# Substitutions in a minibinder against a Streptomyces DUF3224 protein

The target was a DUF3224 domain-containing protein from Streptomyces.

Target sequence: MSDEVIGELRNTVNATRVVSVENDTVVLELSAAGTGQFLGQAVTDFGTHVSTRYLDGTESASAQIVITSESGQGQLVLVGSATGEVGAGGTVTFKGMVTARAPEGPFAELNGKALLGESVVDPDGIAVHHYRRY

Starting minibinder: MSEKKKAKAASFAQQLRQLLAELREKYGDGDGDDDSVYLNSDQYRRLNRLLYSLIERFQREVLQ

Predicted structure:
Amino acid sequence: MSDEVIGELRNTVNATRVVSVENDTVVLELSAAGTGQFLGQAVTDFGTHVSTRYLDGTESASAQIVITSESGQGQLVLVGSATGEVGAGGTVTFKGMVTARAPEGPFAELNGKALLGESVVDPDGIAVHHYRRY
Amino acid sequence: MSEKKKAKAASFAQQLRQLLAELREKYGDGDGDDDSVYLNSDQYRRLNRLLYSLIERFQREVLQ
């Protein structure tokens, strides 16, 4: 487990589909896009998240995120899941793991690796994500 | 959980369903085949304010 942050993304939810509501849960499908850095490369990102939100203030989420270097030289795909807890003011803190796919280019050292992820998401849909090597 | 807390939890679940029904009426297309409701960024922020308010009340009144 490494405490070095190797990727940081700041992204914003720009579209939402309410998938279902049952008893004590809401399932949302969210599209988000943003920018950041990964392995020292400036990047853009976009992805789809499926969030299940429980009345008890816990959440679970899955994500598929495409990260592209701004030079156009590299692509990194992250797929994973996390659990979240709602805190003061509707800020949600997530912890989880993603698997990385980057068969070539500047992100290739991450291909087939697991990364730890931590995210903070505000009620406006602005999120900051930090990734570390597992 | 006591029967009183279970009744409160059921009431909150009903409030959640009512929230979705209101969103569907206001922002849905009214077909009825699919319960999906599509929200833009402002509507998403509104949903979050309502949902997290409901969650906070649930935590206080049911979970303590």
């Amino acid at each position: 487990m490494s405490d070095e942050v190797i990727g940081e993304l700041r992204n914003t939810v720009n579209a939402t589909r309410v998938v279902s509501v049952e008893n004590d849960t809401v399932v949302l499908e969210l599209s988000a896009a943003g920018t950041g850095q990964f392995l020292g490369q400036a990047v853009t990102d976009f992805g789809t998240h499926v969030s299940t939100r429980y009345l008890d203030g816990t959440e679970s989420a899955s994500a598929q995120i495409v990260i592209t270097s701004e030079s156009g030289q590299g692509q990194l795909v992250l797929v994973g899941s996390a659990t979240g807890e709602v805190g003061a003011g509707g800020t949600v803190t997530f912890k989880g793991m993603v698997t990385a796919r980057a068969p070539e280019g500047p992100f290739a050292e991450l291909n087939g690796k697991a990364l730890l992820g931590e995210s903070v998401v505000d009620p406006d849909g602005i999120a900051v994500h930090h990734y570390r090597r597992y | 959980m006591s029967e009183k807390k279970k009744a409160k939890a059921a009431s909150f679940a009903q409030q959640l369903r009512q929230l979705l029904a209101e969103l569907r009426e206001k922002y849905g297309d009214g077909d009825g085949d699919d319960d999906s409701v599509y929200l833009n960024s402002d509507q998403y922020r509104r949903l979050n304010r309502l949902l997290y308010s409901l969650i906070e009340r649930f935590q206080r009144e049911v979970l303590q």

All structures described here, and every gain, loss or lack of change in binding, were computed rather than measured.

## 1. Positions 17 and 41

The mutant Arg17→Gln + Ser41→Pro was predicted to bind more tightly than the starting design and became the incumbent, the best design so far. In the binder's first helix, Arg17 had only grazed target Val21 and Asn23, whereas Gln17 lay against Val21 and hydrogen-bonded to its backbone. In the second helix, Pro41 turned a marginal contact with target Asn14 into steady packing. Either substitution could have contributed.

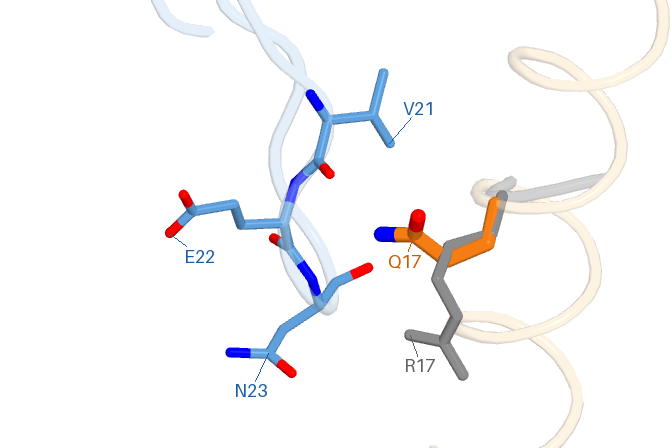
Arg17→Gln beside target Val21, Glu22 and Asn23, with the old side chain in gray, the new one in orange and target residues in blue. Only one of the repeated predictions is pictured each time, with dashes for its possible hydrogen bonds; the description keeps to bonds found in a majority of the models.

## 2. Position 58

Phe58→Tyr ranked about level with the incumbent and was not retained. Both rings, projecting from the second helix, rested on target Leu55 and Asp56. The added hydroxyl found no hydrogen-bond partner on the target, which probably explains the neutral result.

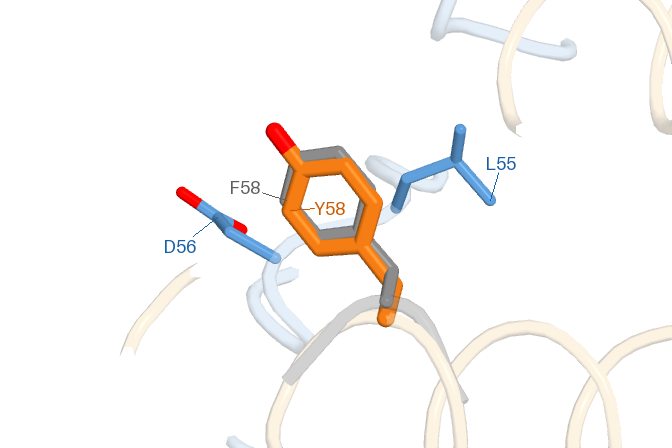
Phe58→Tyr next to target Leu55 and Asp56.

## 3. Positions 13, 39 and 47

Predicted affinity fell sharply with Ala13→Ser + Leu39→Met + Leu47→Ile, and the complex could not be modelled with confidence. In the incumbent, Ala13 touched target Asn23 and Leu47 touched target Leu28. Leu39, on the binder's strand, formed a backbone hydrogen bond with target Thr16 and packed against Thr16 and Val18. With all three sites altered, the loss could not be assigned to one.

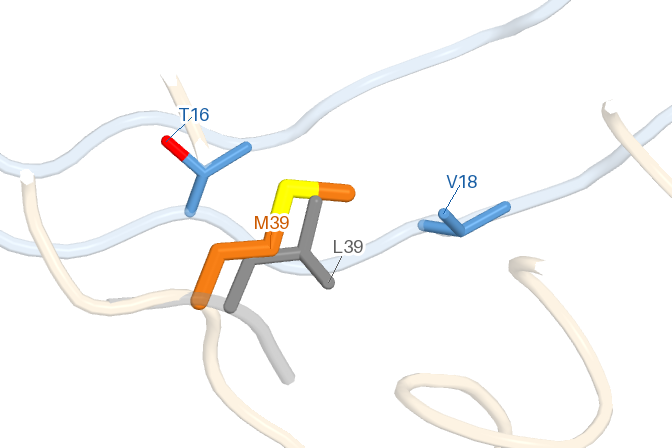
Leu39→Met near target Thr16 and Val18.

## 4. Position 16

Leu16→Ser ranked far lower, leaving no reliable binding pose. From the first helix, Leu16 had reached target Val21, Asp24, Thr25, Val26 and Leu55. A small polar serine presumably could not fill this largely hydrophobic site, suggesting that the position anchored the helix.

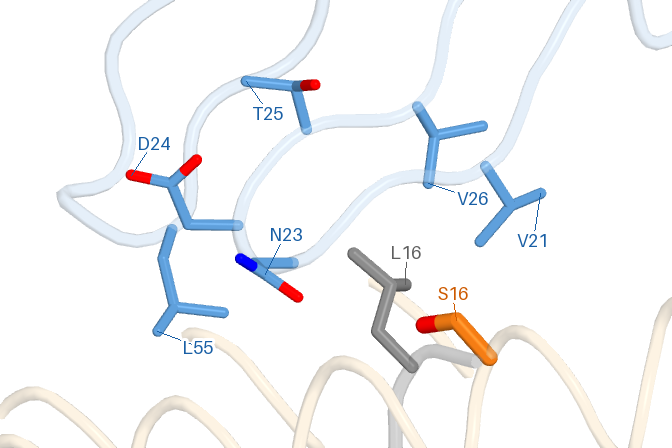
Leu16→Ser among target Val21, Asn23, Asp24, Thr25, Val26 and Leu55.

## 5. Positions 13, 38 and 58

Ala13→Ile + Tyr38→Asp + Phe58→Tyr came out ahead in the prediction and became the new incumbent. The larger Ile13 kept the contact with target Asn23 and extended to Asp24. On the strand, Asp38 replaced aromatic packing against target Arg17 with a salt bridge, although binder Ser36 lost its hydrogen bond to that arginine. Tyr58 still lay on target Leu55 and Asp56. Since it had been neutral alone, the gain more likely came from one or both of the other substitutions.

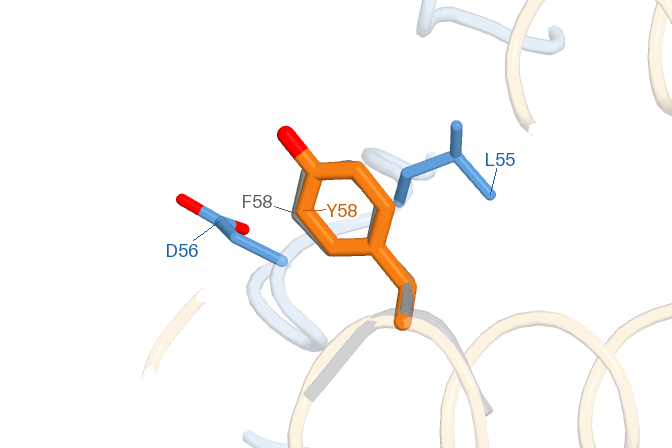
Phe58→Tyr alongside target Leu55 and Asp56.

## 6. Positions 16 and 35

The mutant Leu16→Ile + Asp35→Ser was predicted to bind much more weakly. Ile16 retained target Val21 but no longer reached Asp24, Val26 or Leu55. Binder position 35, in a loop, only skimmed the target with either residue. Isoleucine branches closer to the backbone than leucine, so a poorer fit at position 16 was the likelier cause, though it was not tested separately.

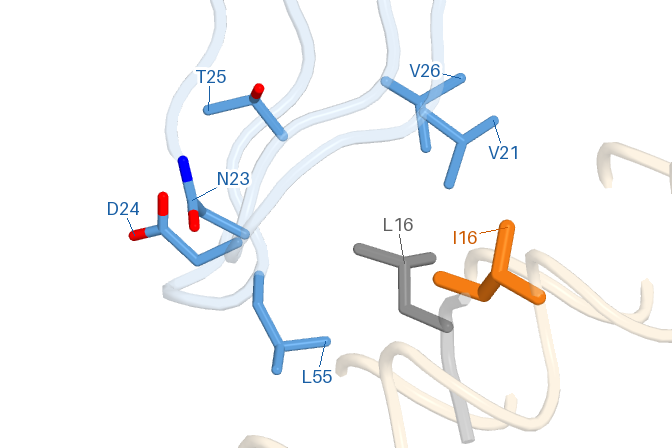
Leu16→Ile with target Val21, Asp24, Val26 and Leu55 among the surrounding residues.

## 7. Positions 13, 17 and 59

Ile13→Leu + Gln17→Val + Gln59→Asn fell far behind in the prediction. Leu13 preserved the packing on target Asn23 and Asp24, and Asn59 shifted a hydrogen bond from the backbone of target Asp56 to that of Leu55. Val17, short and nonpolar, lost glutamine's hydrogen bonds to the backbone of target Val21 and Asn23 and made no lasting contact. This was the clearest structural loss and plausibly the main one.

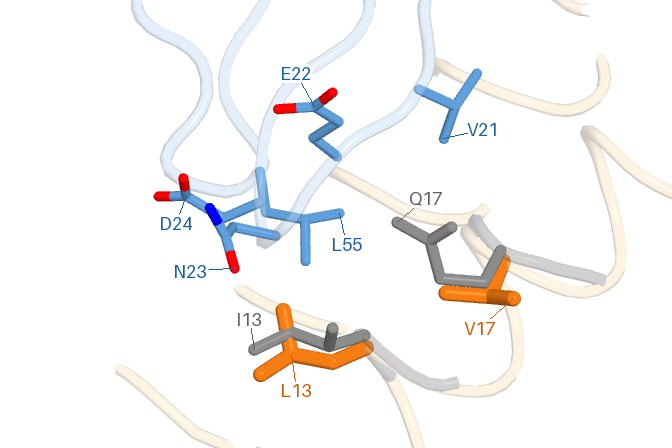
Ile13→Leu and Gln17→Val near target Val21, Glu22, Asn23, Asp24 and Leu55.

## 8. Positions 45 and 59

With Arg45→His + Gln59→His, both in the second helix, predicted affinity fell. His59 kept the hydrogen bond to the backbone of target Asp56. His45 still contacted target Asp124, but a hydrogen bond replaced the salt bridge, as expected for a mostly uncharged side chain. The lost charge pairing may have mattered, although binder Leu16 also parted from target Leu55.

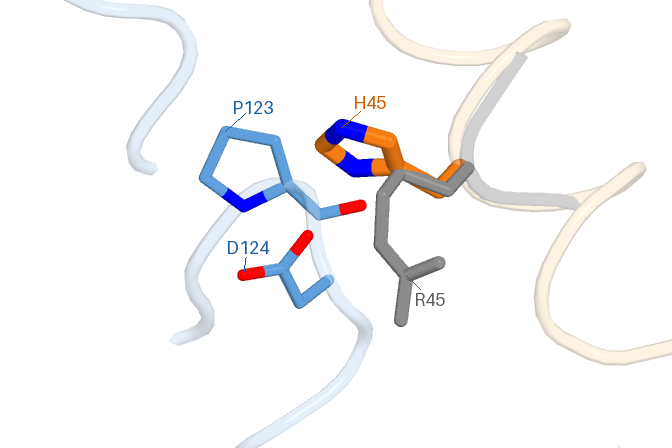
Arg45→His opposite target Pro123 and Asp124.

## 9. Position 16

Leu16→His left predicted affinity essentially unchanged, and the incumbent stood. Histidine gave up target Val21 and Val26 but packed against Asp24, Thr25 and Leu55 and hydrogen-bonded to the backbone of Asn23. Binder Leu20 took up contact with Val26. The site thus appeared to tolerate polarity, provided that the side chain had enough bulk and reach.

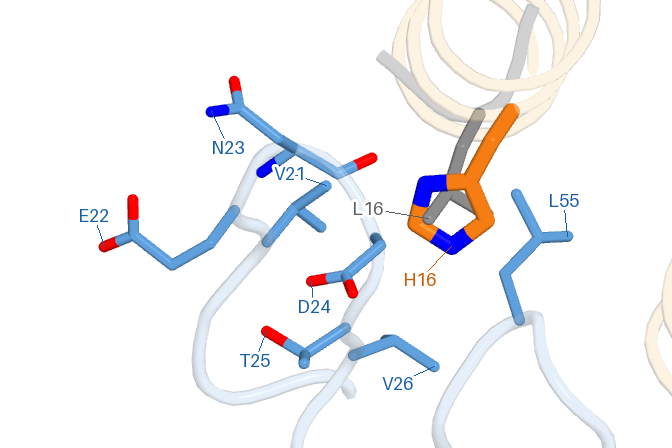
Leu16→His beside target residues Val21 through Val26 and Leu55.

## 10. Positions 39 and 54

Leu39→Lys + Leu54→Asn ranked much lower, and its placement on the target was uncertain. Leu39 had covered target Thr16 and Val18, while Leu54 in the second helix had leaned on target Leu55. Putting charged or polar groups at these sites probably removed favorable hydrophobic burial, though their separate effects were unresolved.

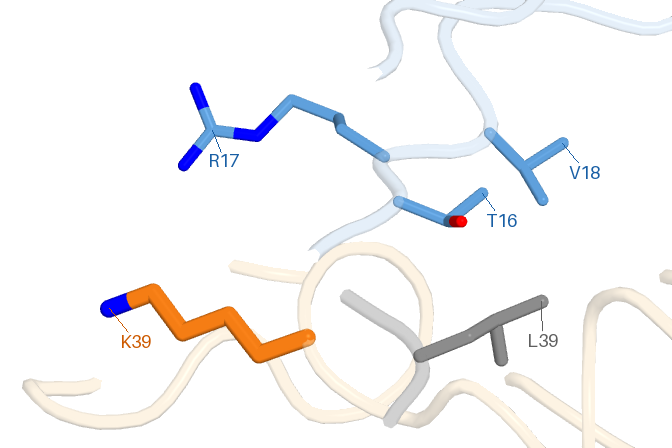
Leu39→Lys overlaid on the incumbent's pose, near target Thr16, Arg17 and Val18.

## 11. Position 23

Leu23→Asn was predicted to bind far more weakly. This first-helix leucine had only brushed target Val18, and asparagine made no persistent contact, so the direct interactions hardly explained so large a fall. Binder Leu16, however, lost target Asp24 and Leu55. Leu23 may therefore have helped hold the helix in position within the binder's fold.

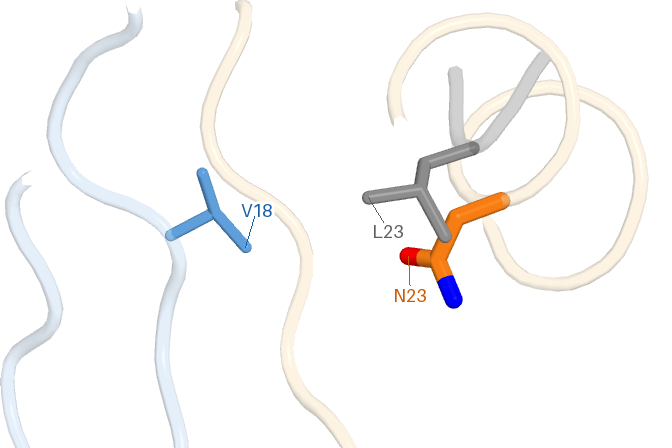
Leu23→Asn in the vicinity of target Val18.

## 12. Positions 17, 36 and 37

A large drop in predicted affinity followed Gln17→Arg + Ser36→Asp + Val37→Ile. Restoring arginine at binder position 17 removed the hydrogen bonds to the backbone of target Val21 and Asn23. Asp36, in the loop, lost serine's contact with target Arg17 despite their opposite charges, and the salt bridge from binder Asp38 also disappeared. Ile37 kept its backbone hydrogen bond to target Val18 and added packing there, apparently too little to compensate.

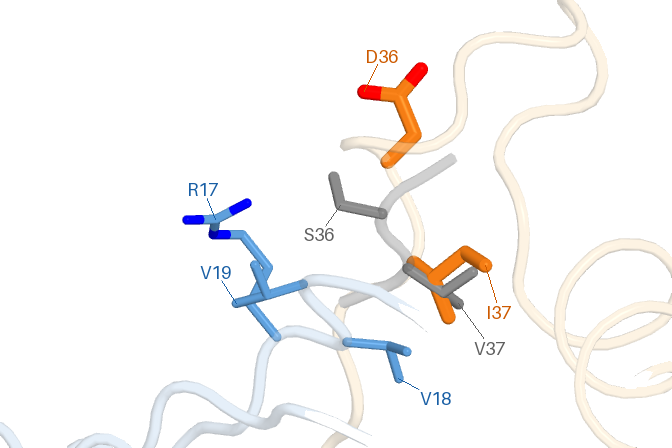
Val37→Ile and Ser36→Asp along target Arg17, Val18 and Val19.

## 13. Positions 41 and 47

Pro41→Leu + Leu47→Ile came out behind in the prediction. Leu41 no longer packed on target Asn14 and only grazed Val13 and Asp124, while Ile47 lost touch with target Leu28. Both residues remained nonpolar, which pointed to shape as the problem. A new hydrogen bond from binder Arg45 to the backbone of target Asp124 did not offset the losses.

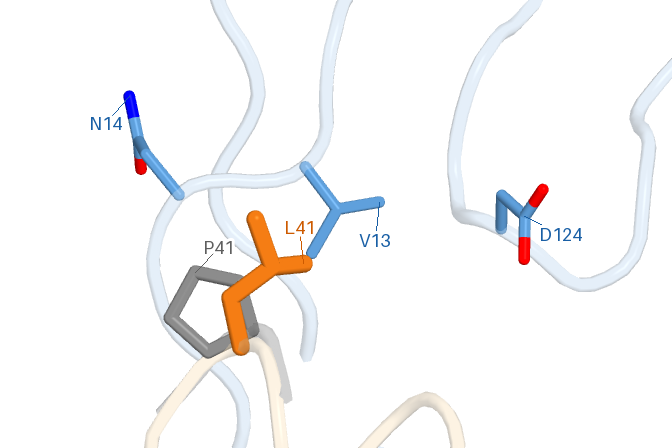
Pro41→Leu near target Val13, Asn14 and Asp124.

## 14. Position 51

The mutant Leu51→Asn neither rose nor fell appreciably in rank and was not adopted. Leu51, in the second helix, had been only loosely associated with target Val26 and Arg53. Asparagine hydrogen-bonded to Arg53, but binder Tyr44 lost its own bond to that residue and binder Leu54 left target Leu55. The gains and losses seemed to cancel.

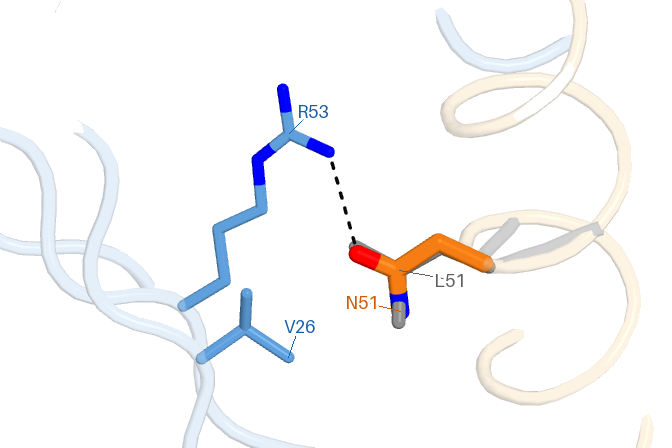
Leu51→Asn close to target Val26 and Arg53.

## 15. Position 39

Leu39→Ser ranked far below the incumbent and yielded no dependable model of the complex. Serine could in principle form the same backbone hydrogen bond to target Thr16, so the loss suggested a need for leucine's side chain over Thr16 and Val18. The earlier methionine and lysine mutants were consistent with this, although they carried other substitutions.

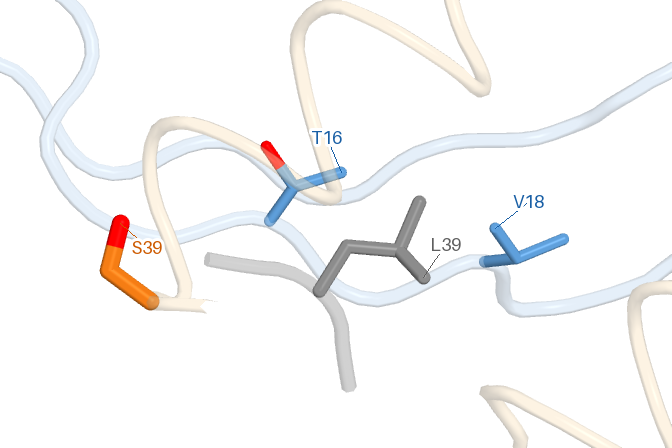
Leu39→Ser superimposed on the incumbent's pose, beside target Thr16 and Val18.

## 16. Positions 12, 16 and 44

Predicted affinity fell steeply for Phe12→Val + Leu16→Ala + Tyr44→Phe. Binder position 12 remained at the margin of target Leu55, but Ala16 kept only a faint contact with target Val21, fitting the need for bulk there. Phe44 preserved the packing on target Val13, Thr16, Leu30 and Gly125 but lacked the hydroxyl that had bonded to Arg53. Binder Tyr52 also lost its bond to Arg53, so both helices probably contributed to the decline.

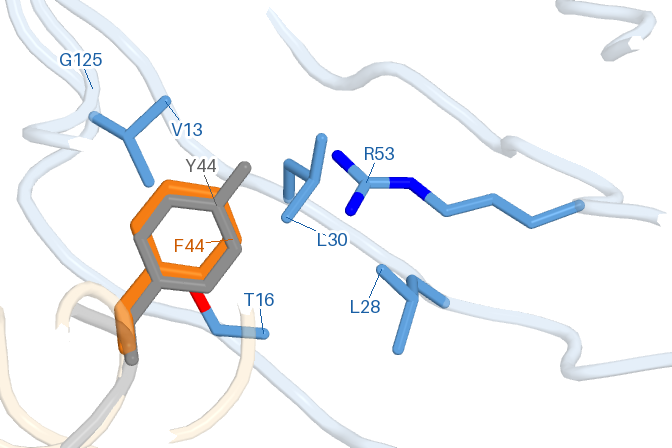
Tyr44→Phe amid target Val13, Thr16, Leu28, Leu30, Arg53 and Gly125.

## 17. Position 20

Leu20→His was predicted to bind more tightly and replaced the incumbent. Both side chains packed against target Val21 from the first helix, and no new hydrogen bond to the target appeared. The gain belonged to this substitution alone, but the contacts did not reveal its cause.

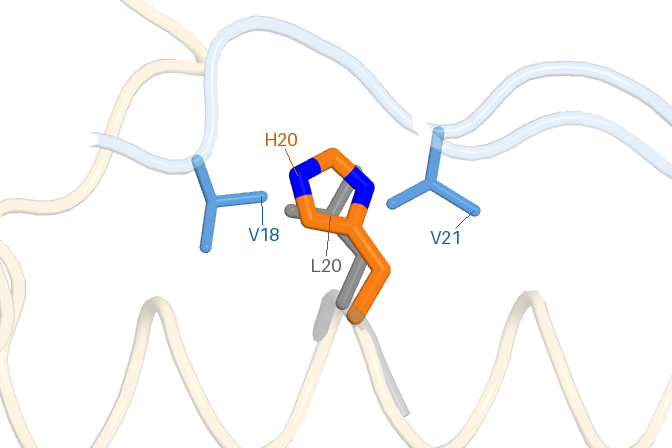
Leu20→His next to target Val18 and Val21.

## 18. Positions 44 and 51

Tyr44→Ile + Leu51→Ile ranked far lower. Ile51 touched target Val26 just as leucine had. Ile44, however, packed only on target Ala15 and Thr16, giving up Val13, Leu30 and the hydrogen bond to Arg53. Binder Leu39 and Leu54 also lost packing, on target Thr16 and Leu55 respectively. Removing tyrosine's ring and hydroxyl was the more probable cause.

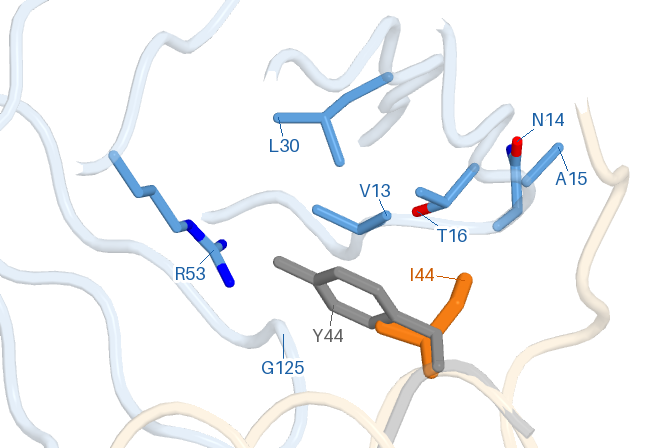
Tyr44→Ile with target Val13, Ala15, Thr16, Leu30 and Arg53 nearby.

## The best design and the target's preferences

The best design carried Ala13→Ile + Arg17→Gln + Leu20→His + Tyr38→Asp + Ser41→Pro + Phe58→Tyr. It ranked far above the starting design, and its interface was predicted with confidence.

Final minibinder: MSEKKKAKAASFIQQLQQLHAELREKYGDGDGDDDSVDLNPDQYRRLNRLLYSLIERYQREVLQ

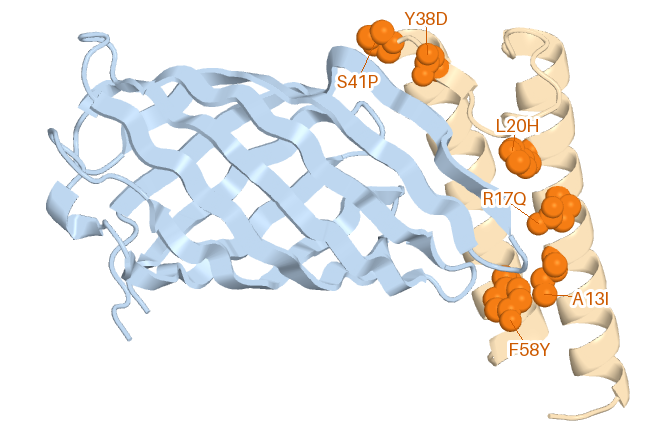
The final complex, with the target in pale blue, the binder in pale orange and side chains that differ from the start as orange spheres.

The predictions favored a binder that paired its strand with target Thr16 and Val18 and placed two helices alongside. The clearest side-chain preferences were for leucine at binder position 39 and for a large residue with sufficient reach at position 16, either leucine or histidine. In the first helix, they also favored His20 against target Val21 and leucine at position 23, perhaps for structural support.

Evidence from combined substitutions supported Gln17 for bonding to the target backbone, Tyr44 for joining hydrophobic packing to a hydrogen bond with target Arg53, and complementary charges, with Asp38 facing target Arg17 and Arg45 facing target Asp124. Ile13, Pro41 and Leu47 supplied further packing. Binder Asn48 and Tyr52 bonded to target Arg53 and packed on Pro123, but were never varied. Position 58 accepted phenylalanine or tyrosine, and position 51 leucine or asparagine.

The predictions disfavored serine at binder positions 16 and 39 and asparagine at 23. Less certainly, they argued against valine or arginine at 17, loss of tyrosine at 44, and isoleucine in place of leucine at 16 or 47, where similar hydrophobicity did not preserve the modelled contacts.